Side-chain replacements in a minibinder against Ixodes janus-B

The target was the sex-regulated protein janus-B from Ixodes, and its sequence may represent one domain of the protein.

Target sequence: MSAASFESIPTVKLDNGRFKYILIKVHDKNDDSRTKLIVRGSAGAAYHSDIFDSESAKIEAIQGLELECLGGGRIIHNPDRKEIKVFGYSQGYGQADHSKTVEILKNFYPNYDSITFSNEGY

The site combined a helical stretch (His48, Ser49, Phe52 and Asp53, preceded by Tyr47), strand residues (His27, Glu66, Leu67, Glu68, Leu70 and Gly71) and a loop running from Tyr89 to Gln95. The binder was a helical miniprotein of 89 residues.

Starting binder sequence: MSLEELERKVERFRRLLREGGAEGRRVAEAIVRVVEEVPPEDILAIVREFIRRSGLSRKLKRELFRLFEDLSDEEAVEFLRLFAEQVRR

Computed backbone of the complex, before any changes:
């Protein structure tokens, strides 16, 4: 497996509007020191596990990679206002560390006016 | 969720932990202690953390976590209490 495959995994994939999200750690099975945090949100997901199953199927098809869900929540993404709010939790996987999610999102959307989180749940 | 559906979930949860061998037994015993000693509102969060930190395979952890997804908070506590009763013969 090449380093390019690991590095090519998109760091952020979000929809617009209000949707479930998860924080995922990608592991390289051949090098325990190589990990990457990725953020995935999907308006079409009935459960947080639907997002994780879909991402696992795609990414774990790459030889030597394995995913770990670090929890989830919800995101409100309003691109017209350049705003993101991260909150809530996954009943199955628990609450993600939303501060890490916000850090990732600020790097990915450096021109956004407001990227915030709350650890309160809906 | 009906009692029958909840009992089927408990059976699947127990089966997954048995597949984990000695580590699965340690997780099962930890869950029993949590159910007995921890306030109901904190039980699921603590149980999730025991599973996450355990030496179970990531595949087994994934399947165990999935079982909580469609449970309300009340149903999750009931589920874990039924599990603990079945483990604690």
């Amino acid at each position: 497996m090449s380093a390019a495959s690991f590095e090519s995994i998109p760091t952020v994939k979000l929809d617009n509007g209000r949707f479930k999200y998860i924080l995922i750690k990608v592991h390289d099975k051949n090098d325990d020191s190589r990990t990457k945090l990725i953020v995935r949100g999907s308006a079409g997901a009935a459960y947080h596990s639907d997002i994780f199953d879909s991402e696992s199927a795609k990414i774990e098809a790459i030889q030597g990679l394995e995913l770990e869900c670090l929890g989830g929540g919800r995101i409100i993404h309003n691109p017209d206002r350049k705003e993101i709010k991260v909150f809530g939790y996954s009943q199955g996987y628990g609450q993600a560390d939303h501060s890490k999610t916000v850090e990732i999102l600020k790097n990915f959307y450096p021109n956004y006016d407001s990227i915030t989180f709350s650890n309160e749940g809906y | 969720m009906s009692l029958e559906e909840l009992e089927r979930k408990v059976e699947r949860f127990r089966r997954l932990l048995r597949e984990g061998g000695a580590e699965g037994r340690r997780v099962a015993e930890a869950i029993v202690r949590v159910v007995e000693e921890v306030p109901p509102e904190d039980i699921l969060a603590i149980v999730r953390e025991f599973i996450r930190r355990s030496g179970l395979s990531r595949k087994l952890k994934r399947e165990l976590f999935r079982l909580f997804e469609d449970l309300s908070d009340e149903e999750a506590v009931e589920f874990l209490r039924l599990f603990a009763e079945q483990v604690r013969r």

All structures and binding effects described here were computed, and none was measured. Each trial was made on, and compared with, the best design up to that point, called the template. Replacements always refer to the binder.

In the starting model, the binder's fourth helix laid Arg58, Arg62, Phe65, Arg66 and Glu69 along the site. Binder Arg48, in the third helix, packed against target Tyr93 and Gly94 and hydrogen-bonded to the backbone of target Gln91. The backbone of binder Leu71 and binder Asp73 also hydrogen-bonded to Gln91.

Trial 1 combined Arg58Thr, Arg62Gln, Glu69Tyr and Asp70Phe, and predicted affinity fell sharply. In the template, the two arginines formed salt bridges with target Glu66 and Glu60, respectively, Glu69 hydrogen-bonded to target His48 and Ser90, and Asp70 rested on target Tyr47. The variant could not be placed reliably on the target. Several polar interactions had been disturbed at once, so no single replacement could be blamed.

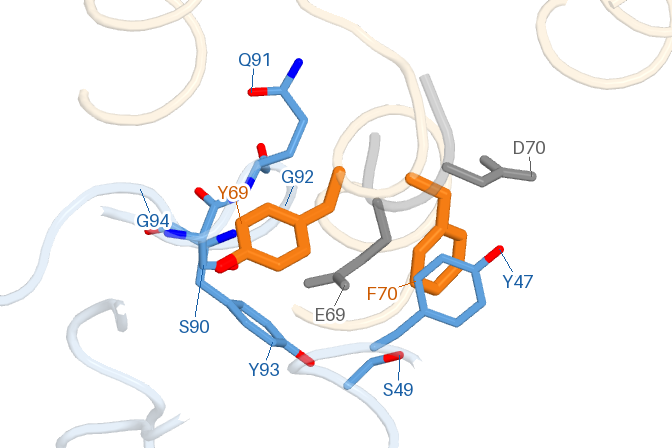
Glu69Tyr and Asp70Phe laid onto the template's pose near target Tyr47, Ser49 and Ser90, with old side chains in gray, new ones in orange and target residues in blue. Dashes in these pictures mark polar contacts in a single prediction; the text goes by what most predictions agree on, which may be fewer bonds.

In trial 2, Arg58Lys was disfavored by the calculation. The arginine, in the fourth helix, had packed against target His27 and Glu66, hydrogen-bonding to the first and forming a salt bridge with the second. No dependable pose emerged with lysine. Positive charge alone was apparently insufficient, perhaps because lysine lacks the reach and flat guanidinium group that let arginine engage both partners.

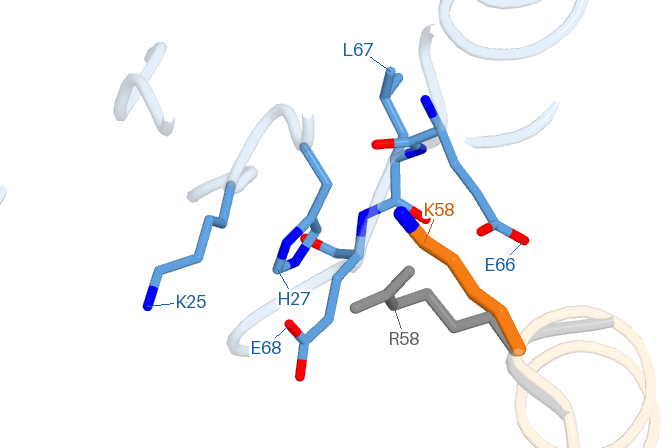
Arg58Lys laid onto the template's pose beside target His27, Glu66 and Glu68.

Trial 3 introduced Phe65Leu, which was predicted to be very harmful. The phenylalanine had packed against target Tyr93 from the middle of the fourth helix. Leucine is also hydrophobic but offers less surface and no ring, which may have weakened that packing, although the binding arrangement was too uncertain to show this.

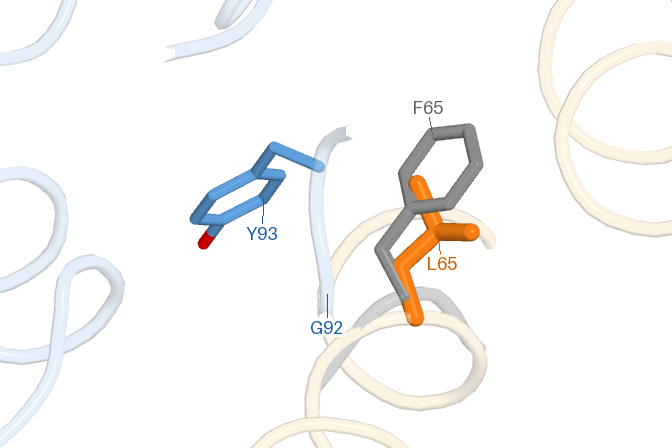
Phe65Leu with target Gly92 and Tyr93.

With Glu69Tyr alone, in trial 4, predicted affinity dropped steeply. Near the end of the fourth helix, the glutamate had fitted among target Tyr47, His48, Ser49 and Gly92, hydrogen-bonding to the His48 backbone and to Ser90. The tyrosine variant had no well-defined pose. A carboxylate can accept several hydrogen bonds in a confined space, and a bulky phenol probably could not do the same. This replacement could by itself have accounted for the loss in trial 1.

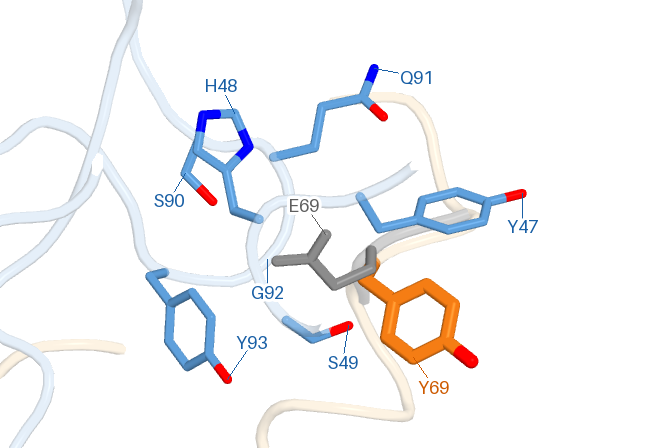
Glu69Tyr among target Tyr47, His48, Ser49, Ser90 and Gly92.

The calculation strongly disfavored Arg62Leu in trial 5. Arg62, also in the fourth helix, had lain against target Phe52, formed a salt bridge with target Glu60 and hydrogen-bonded to the backbone of target Leu67. Leucine could in principle pack on Phe52 but could supply no polar bond, and the complex was not modelled with confidence. Hydrophobic contact alone seemed inadequate here.

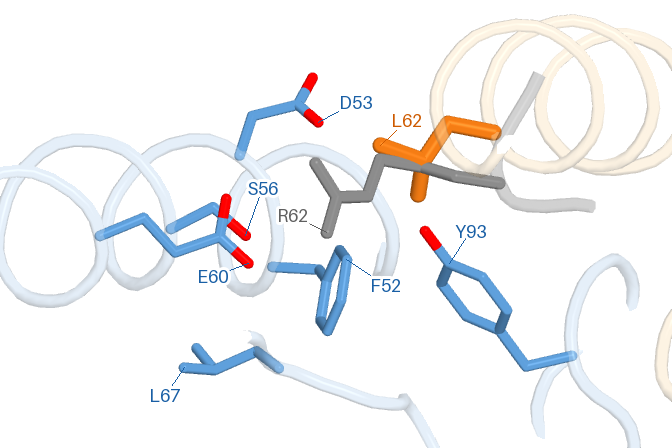
Arg62Leu near target Phe52, Glu60, Leu67 and Tyr93.

Trial 6 brought together Leu44Phe, Ser54Gly, Phe68Leu and Glu78Leu, and the set was predicted to be highly harmful. Binder Leu44, in the third helix, and Phe68, in the fourth, had only grazed the target loop around Gln91. Binder Ser54, in a loop, and Glu78, in the fifth helix, had made no consistent contact. The variant lacked a trustworthy pose, and these sparse contacts did not explain why.

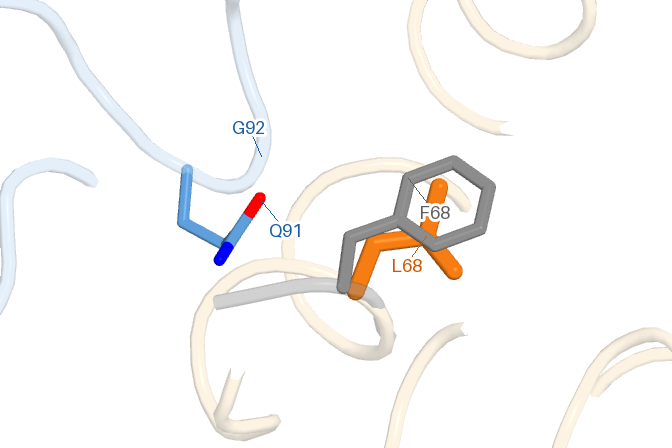
Phe68Leu beside target Gln91 and Gly92.

In trial 7, Phe68Gly lowered predicted affinity greatly and left the pose unresolved. The ring had only brushed target Gln91 and Gly92, so little direct contact was at stake. Glycine removes the side chain and tends to destabilize helices, suggesting that Phe68 supported the part of the binder that presented Glu69.

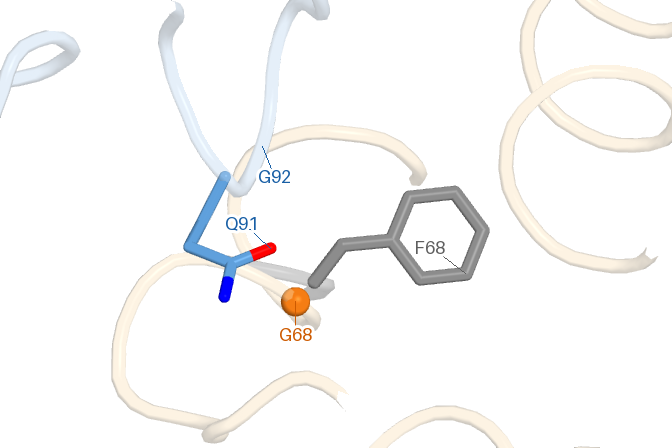
Phe68Gly beside target Gln91 and Gly92.

Leu44Tyr, in trial 8, was heavily disfavored by the calculation. The leucine had made only marginal contact with target Gln91, and no credible complex was obtained with tyrosine. The larger, more polar ring may have disturbed the binder's own packing or crowded the target loop.

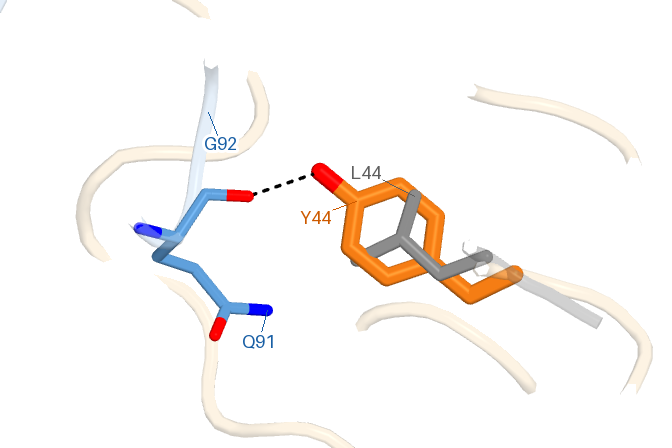
Leu44Tyr near target Gln91 and Gly92.

Trial 9 combined Arg52Phe, Arg62Lys, Phe68His and Asp70Thr, with a large fall in predicted affinity. Binder Arg52, in the third helix, had no persistent target partner, but the other changes affected contacts with target Phe52, Glu60, Leu67 and Tyr47, and the fringe of the Gln91 loop. With no reliable pose, their effects could not be separated. The starting design remained the template.

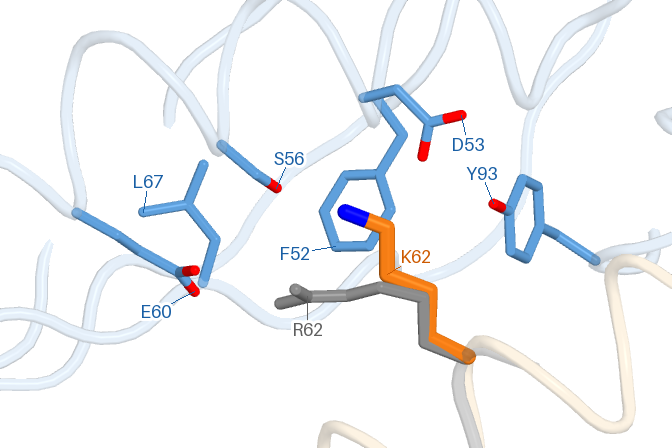
Arg62Lys laid onto the template's pose near target Phe52, Glu60 and Leu67.

In trial 10, Arg66Lys was predicted to be helpful. The arginine, in the fourth helix, had formed a salt bridge with target Asp53. Lysine kept that bridge and also packed against target Ser49, suggesting that the slimmer side chain fitted more closely against the target helix while retaining the complementary charge. This variant became the template.

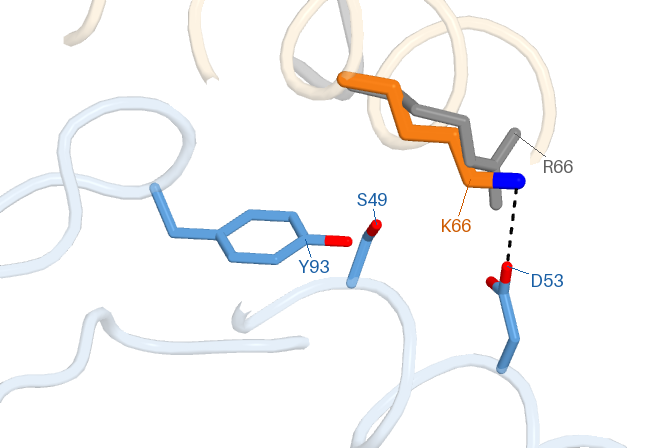
Arg66Lys with target Ser49, Asp53 and Tyr93.

Predicted affinity fell with Arg58Trp in trial 11. In this template, the arginine packed on target His27 and Glu66 and formed a salt bridge with Glu66. Tryptophan extended the packing to target Glu68 and made a hydrogen bond to Glu66 in place of the bridge. The broader contact apparently did not compensate for losing the charge pair or accommodating so large a ring.

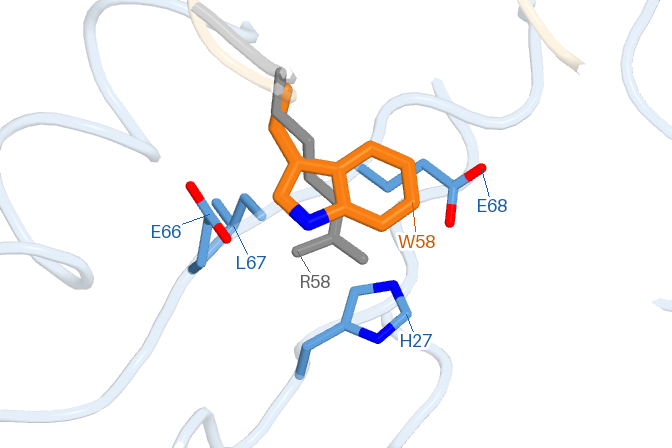
Arg58Trp against target His27, Glu66 and Glu68.

Asp73Ser, in trial 12, was predicted to be harmless, with no appreciable gain. Both aspartate and serine hydrogen-bonded to target Gln91 from the fifth helix, so a small polar group seemed sufficient and the negative charge dispensable. The template kept Asp73.

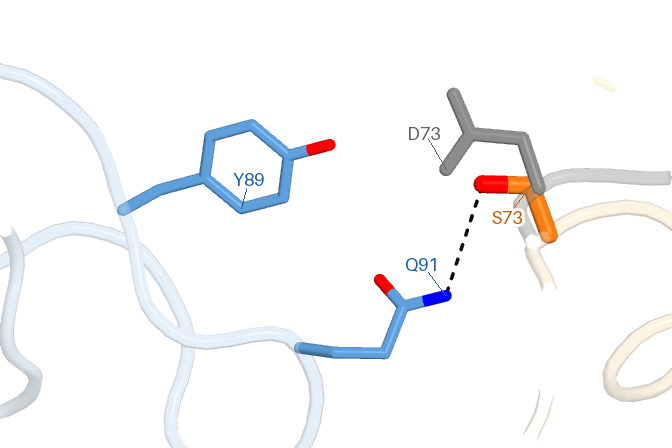
Asp73Ser near target Tyr89 and Gln91.

Trial 13 made the charge reversal Arg52Asp, which the calculation strongly disfavored. Binder Arg52 now lay just within reach of target Glu68, and the aspartate variant had no convincing pose. Repulsion from the acidic target strand was a plausible cause, though the original contact was too slight to establish it.

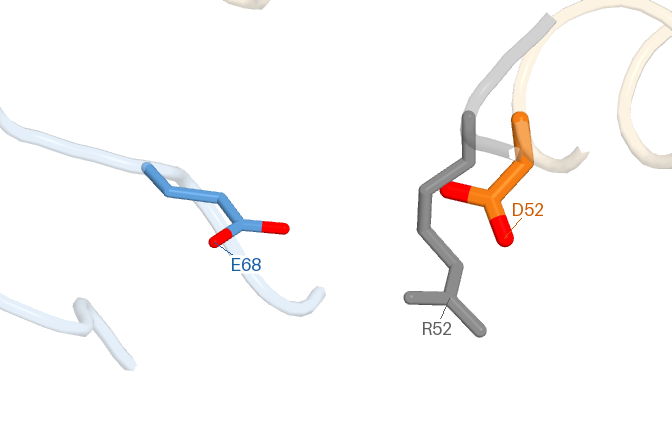
Arg52Asp near target Glu68.

In trial 14, Leu44Asp caused a large drop in predicted affinity. The leucine packed against target Gln91 in this template, whereas the aspartate variant could not be positioned with confidence. Together with Leu44Tyr, this suggested a need for a medium-sized nonpolar side chain, possibly as much for the binder's fold as for the interface.

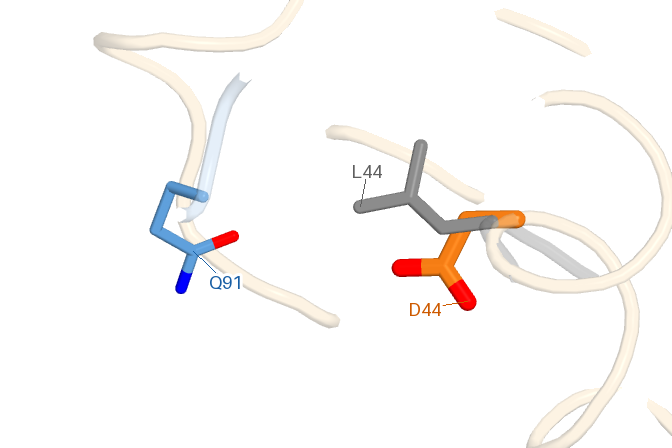
Leu44Asp beside target Gln91.

Trial 15 made the charge reversal Arg62Asp, and predicted affinity rose markedly. The salt bridge to target Glu60 and the hydrogen bond to the target Leu67 backbone were lost. Aspartate still packed on target Phe52 and gained a hydrogen bond to target Tyr93, while binder Arg48 acquired one to the backbone of target Gly92. Closer engagement of this loop may have outweighed both the lost bonds and the nearby like charge of target Asp53. Leucine, tried in trial 5, could not have bonded to Tyr93 in this way. Asp62 joined Lys66 in the template.

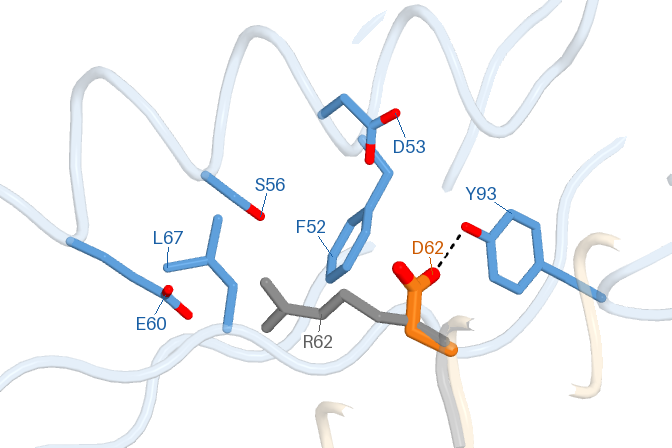
Arg62Asp near target Phe52, Asp53, Glu60 and Tyr93.

Trial 16 returned to Phe65Leu on the new template, where it was predicted to be harmful. Phenylalanine had covered target Gly92 and Tyr93, but leucine reached only Tyr93. Binder Glu69 gained packing on target His48 and hydrogen bonds to target Ser90 and the Gly92 backbone, which apparently did not make up for the smaller hydrophobic surface. The penalty was milder than in trial 3.

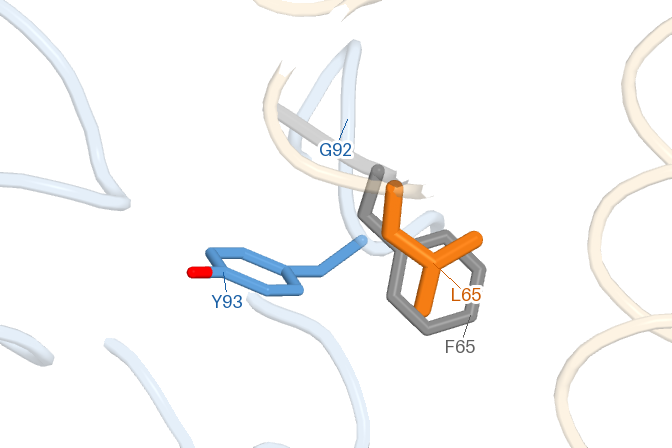
Phe65Leu with target Gly92 and Tyr93.

Phe68His, in trial 17, was strongly disfavored by the calculation. Where phenylalanine had scarcely met the target, histidine hydrogen-bonded to target Gln91 through both backbone and side chain, and binder Asp73 gained a bond to target Tyr89. However, binder Arg48 lost its bond to the Gly92 backbone, and binder Glu69 lost its bond to the His48 backbone and its packing on Ser49. As with glycine, the result suggested that Phe68 held neighboring residues in position, a role that new hydrogen bonds did not replace.

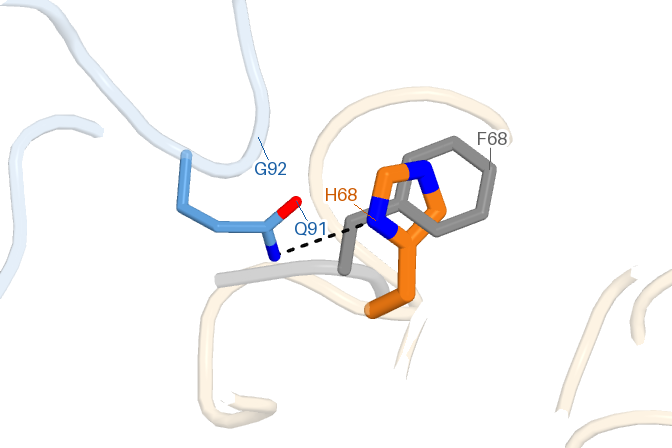
Phe68His beside target Gln91 and Gly92.

Trial 18 combined Arg52Lys, Arg58Tyr, Phe65Leu and Asp70Pro, and the set was favored by the calculation. In the template, binder Arg52 had packed on target Leu70 and hydrogen-bonded to the backbones of target Cys69 and Tyr93; lysine bonded to the backbones of Leu70 and Tyr93. Tyr58 gave up the salt bridge with target Glu66 but hydrogen-bonded to target His27 and packed across His27, Glu66 and Glu68. Leu65 again touched only target Tyr93, and Pro70 kept the contact with target Tyr47, possibly stiffening its own loop.

Binder Glu69 gained the same contacts as in trial 16 but lost a hydrogen bond to target Ser49, and binder Arg48 lost its bond to the Gly92 backbone. No single replacement could be credited, least of all Phe65Leu, which had twice been disfavored alone. All four were carried forward.

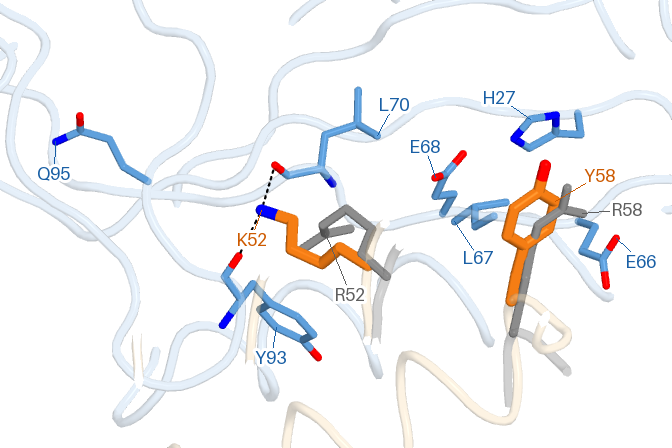
Arg58Tyr and Arg52Lys with target His27, Glu66, Glu68, Leu70 and Tyr93.

The variant from trial 18 was the best design overall. It carried Arg52Lys, Arg58Tyr, Arg62Asp, Phe65Leu, Arg66Lys and Asp70Pro, had a confidently modelled interface and was predicted to bind far better than the starting design.

Final binder sequence: MSLEELERKVERFRRLLREGGAEGRRVAEAIVRVVEEVPPEDILAIVREFIKRSGLSYKLKDELLKLFEPLSDEEAVEFLRLFAEQVRR

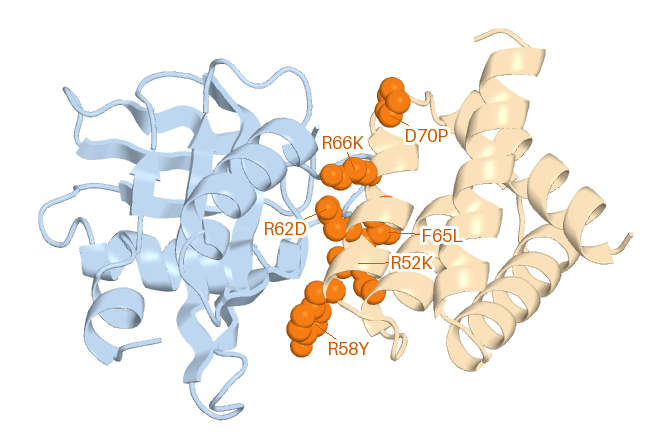
The final complex, with the target in pale blue, the binder in pale orange and the side chains that differ from the start as orange spheres.

Overall, the predictions favored a binder that surrounded the target's Ser90–Gly94 loop with polar contacts while laying a helix along the neighboring surface. Binder Glu69 supplied a carboxylate between that loop and target His48 and Ser49, and binder Arg48, Leu71 and Asp73 bonded to Gln91, with serine equally acceptable at 73. The best-supported replacements were aspartate at 62, a short acceptor for target Tyr93, and lysine at 66, a slim cation for target Asp53. Binder position 65 provided hydrophobic packing on Tyr93, with phenylalanine preferred when compared directly with leucine. Lysine at 52 for the target backbone, tyrosine at 58 across His27, Glu66 and Glu68, and proline at 70 against Tyr47 were supported only as part of a group.

The calculations argued against tyrosine at binder position 69, leucine at 62, lysine or tryptophan at 58 and aspartate at 52. They also favored leaving binder Leu44 and Phe68 intact, since every replacement tried there was predicted to be very harmful despite their modest contact with the target.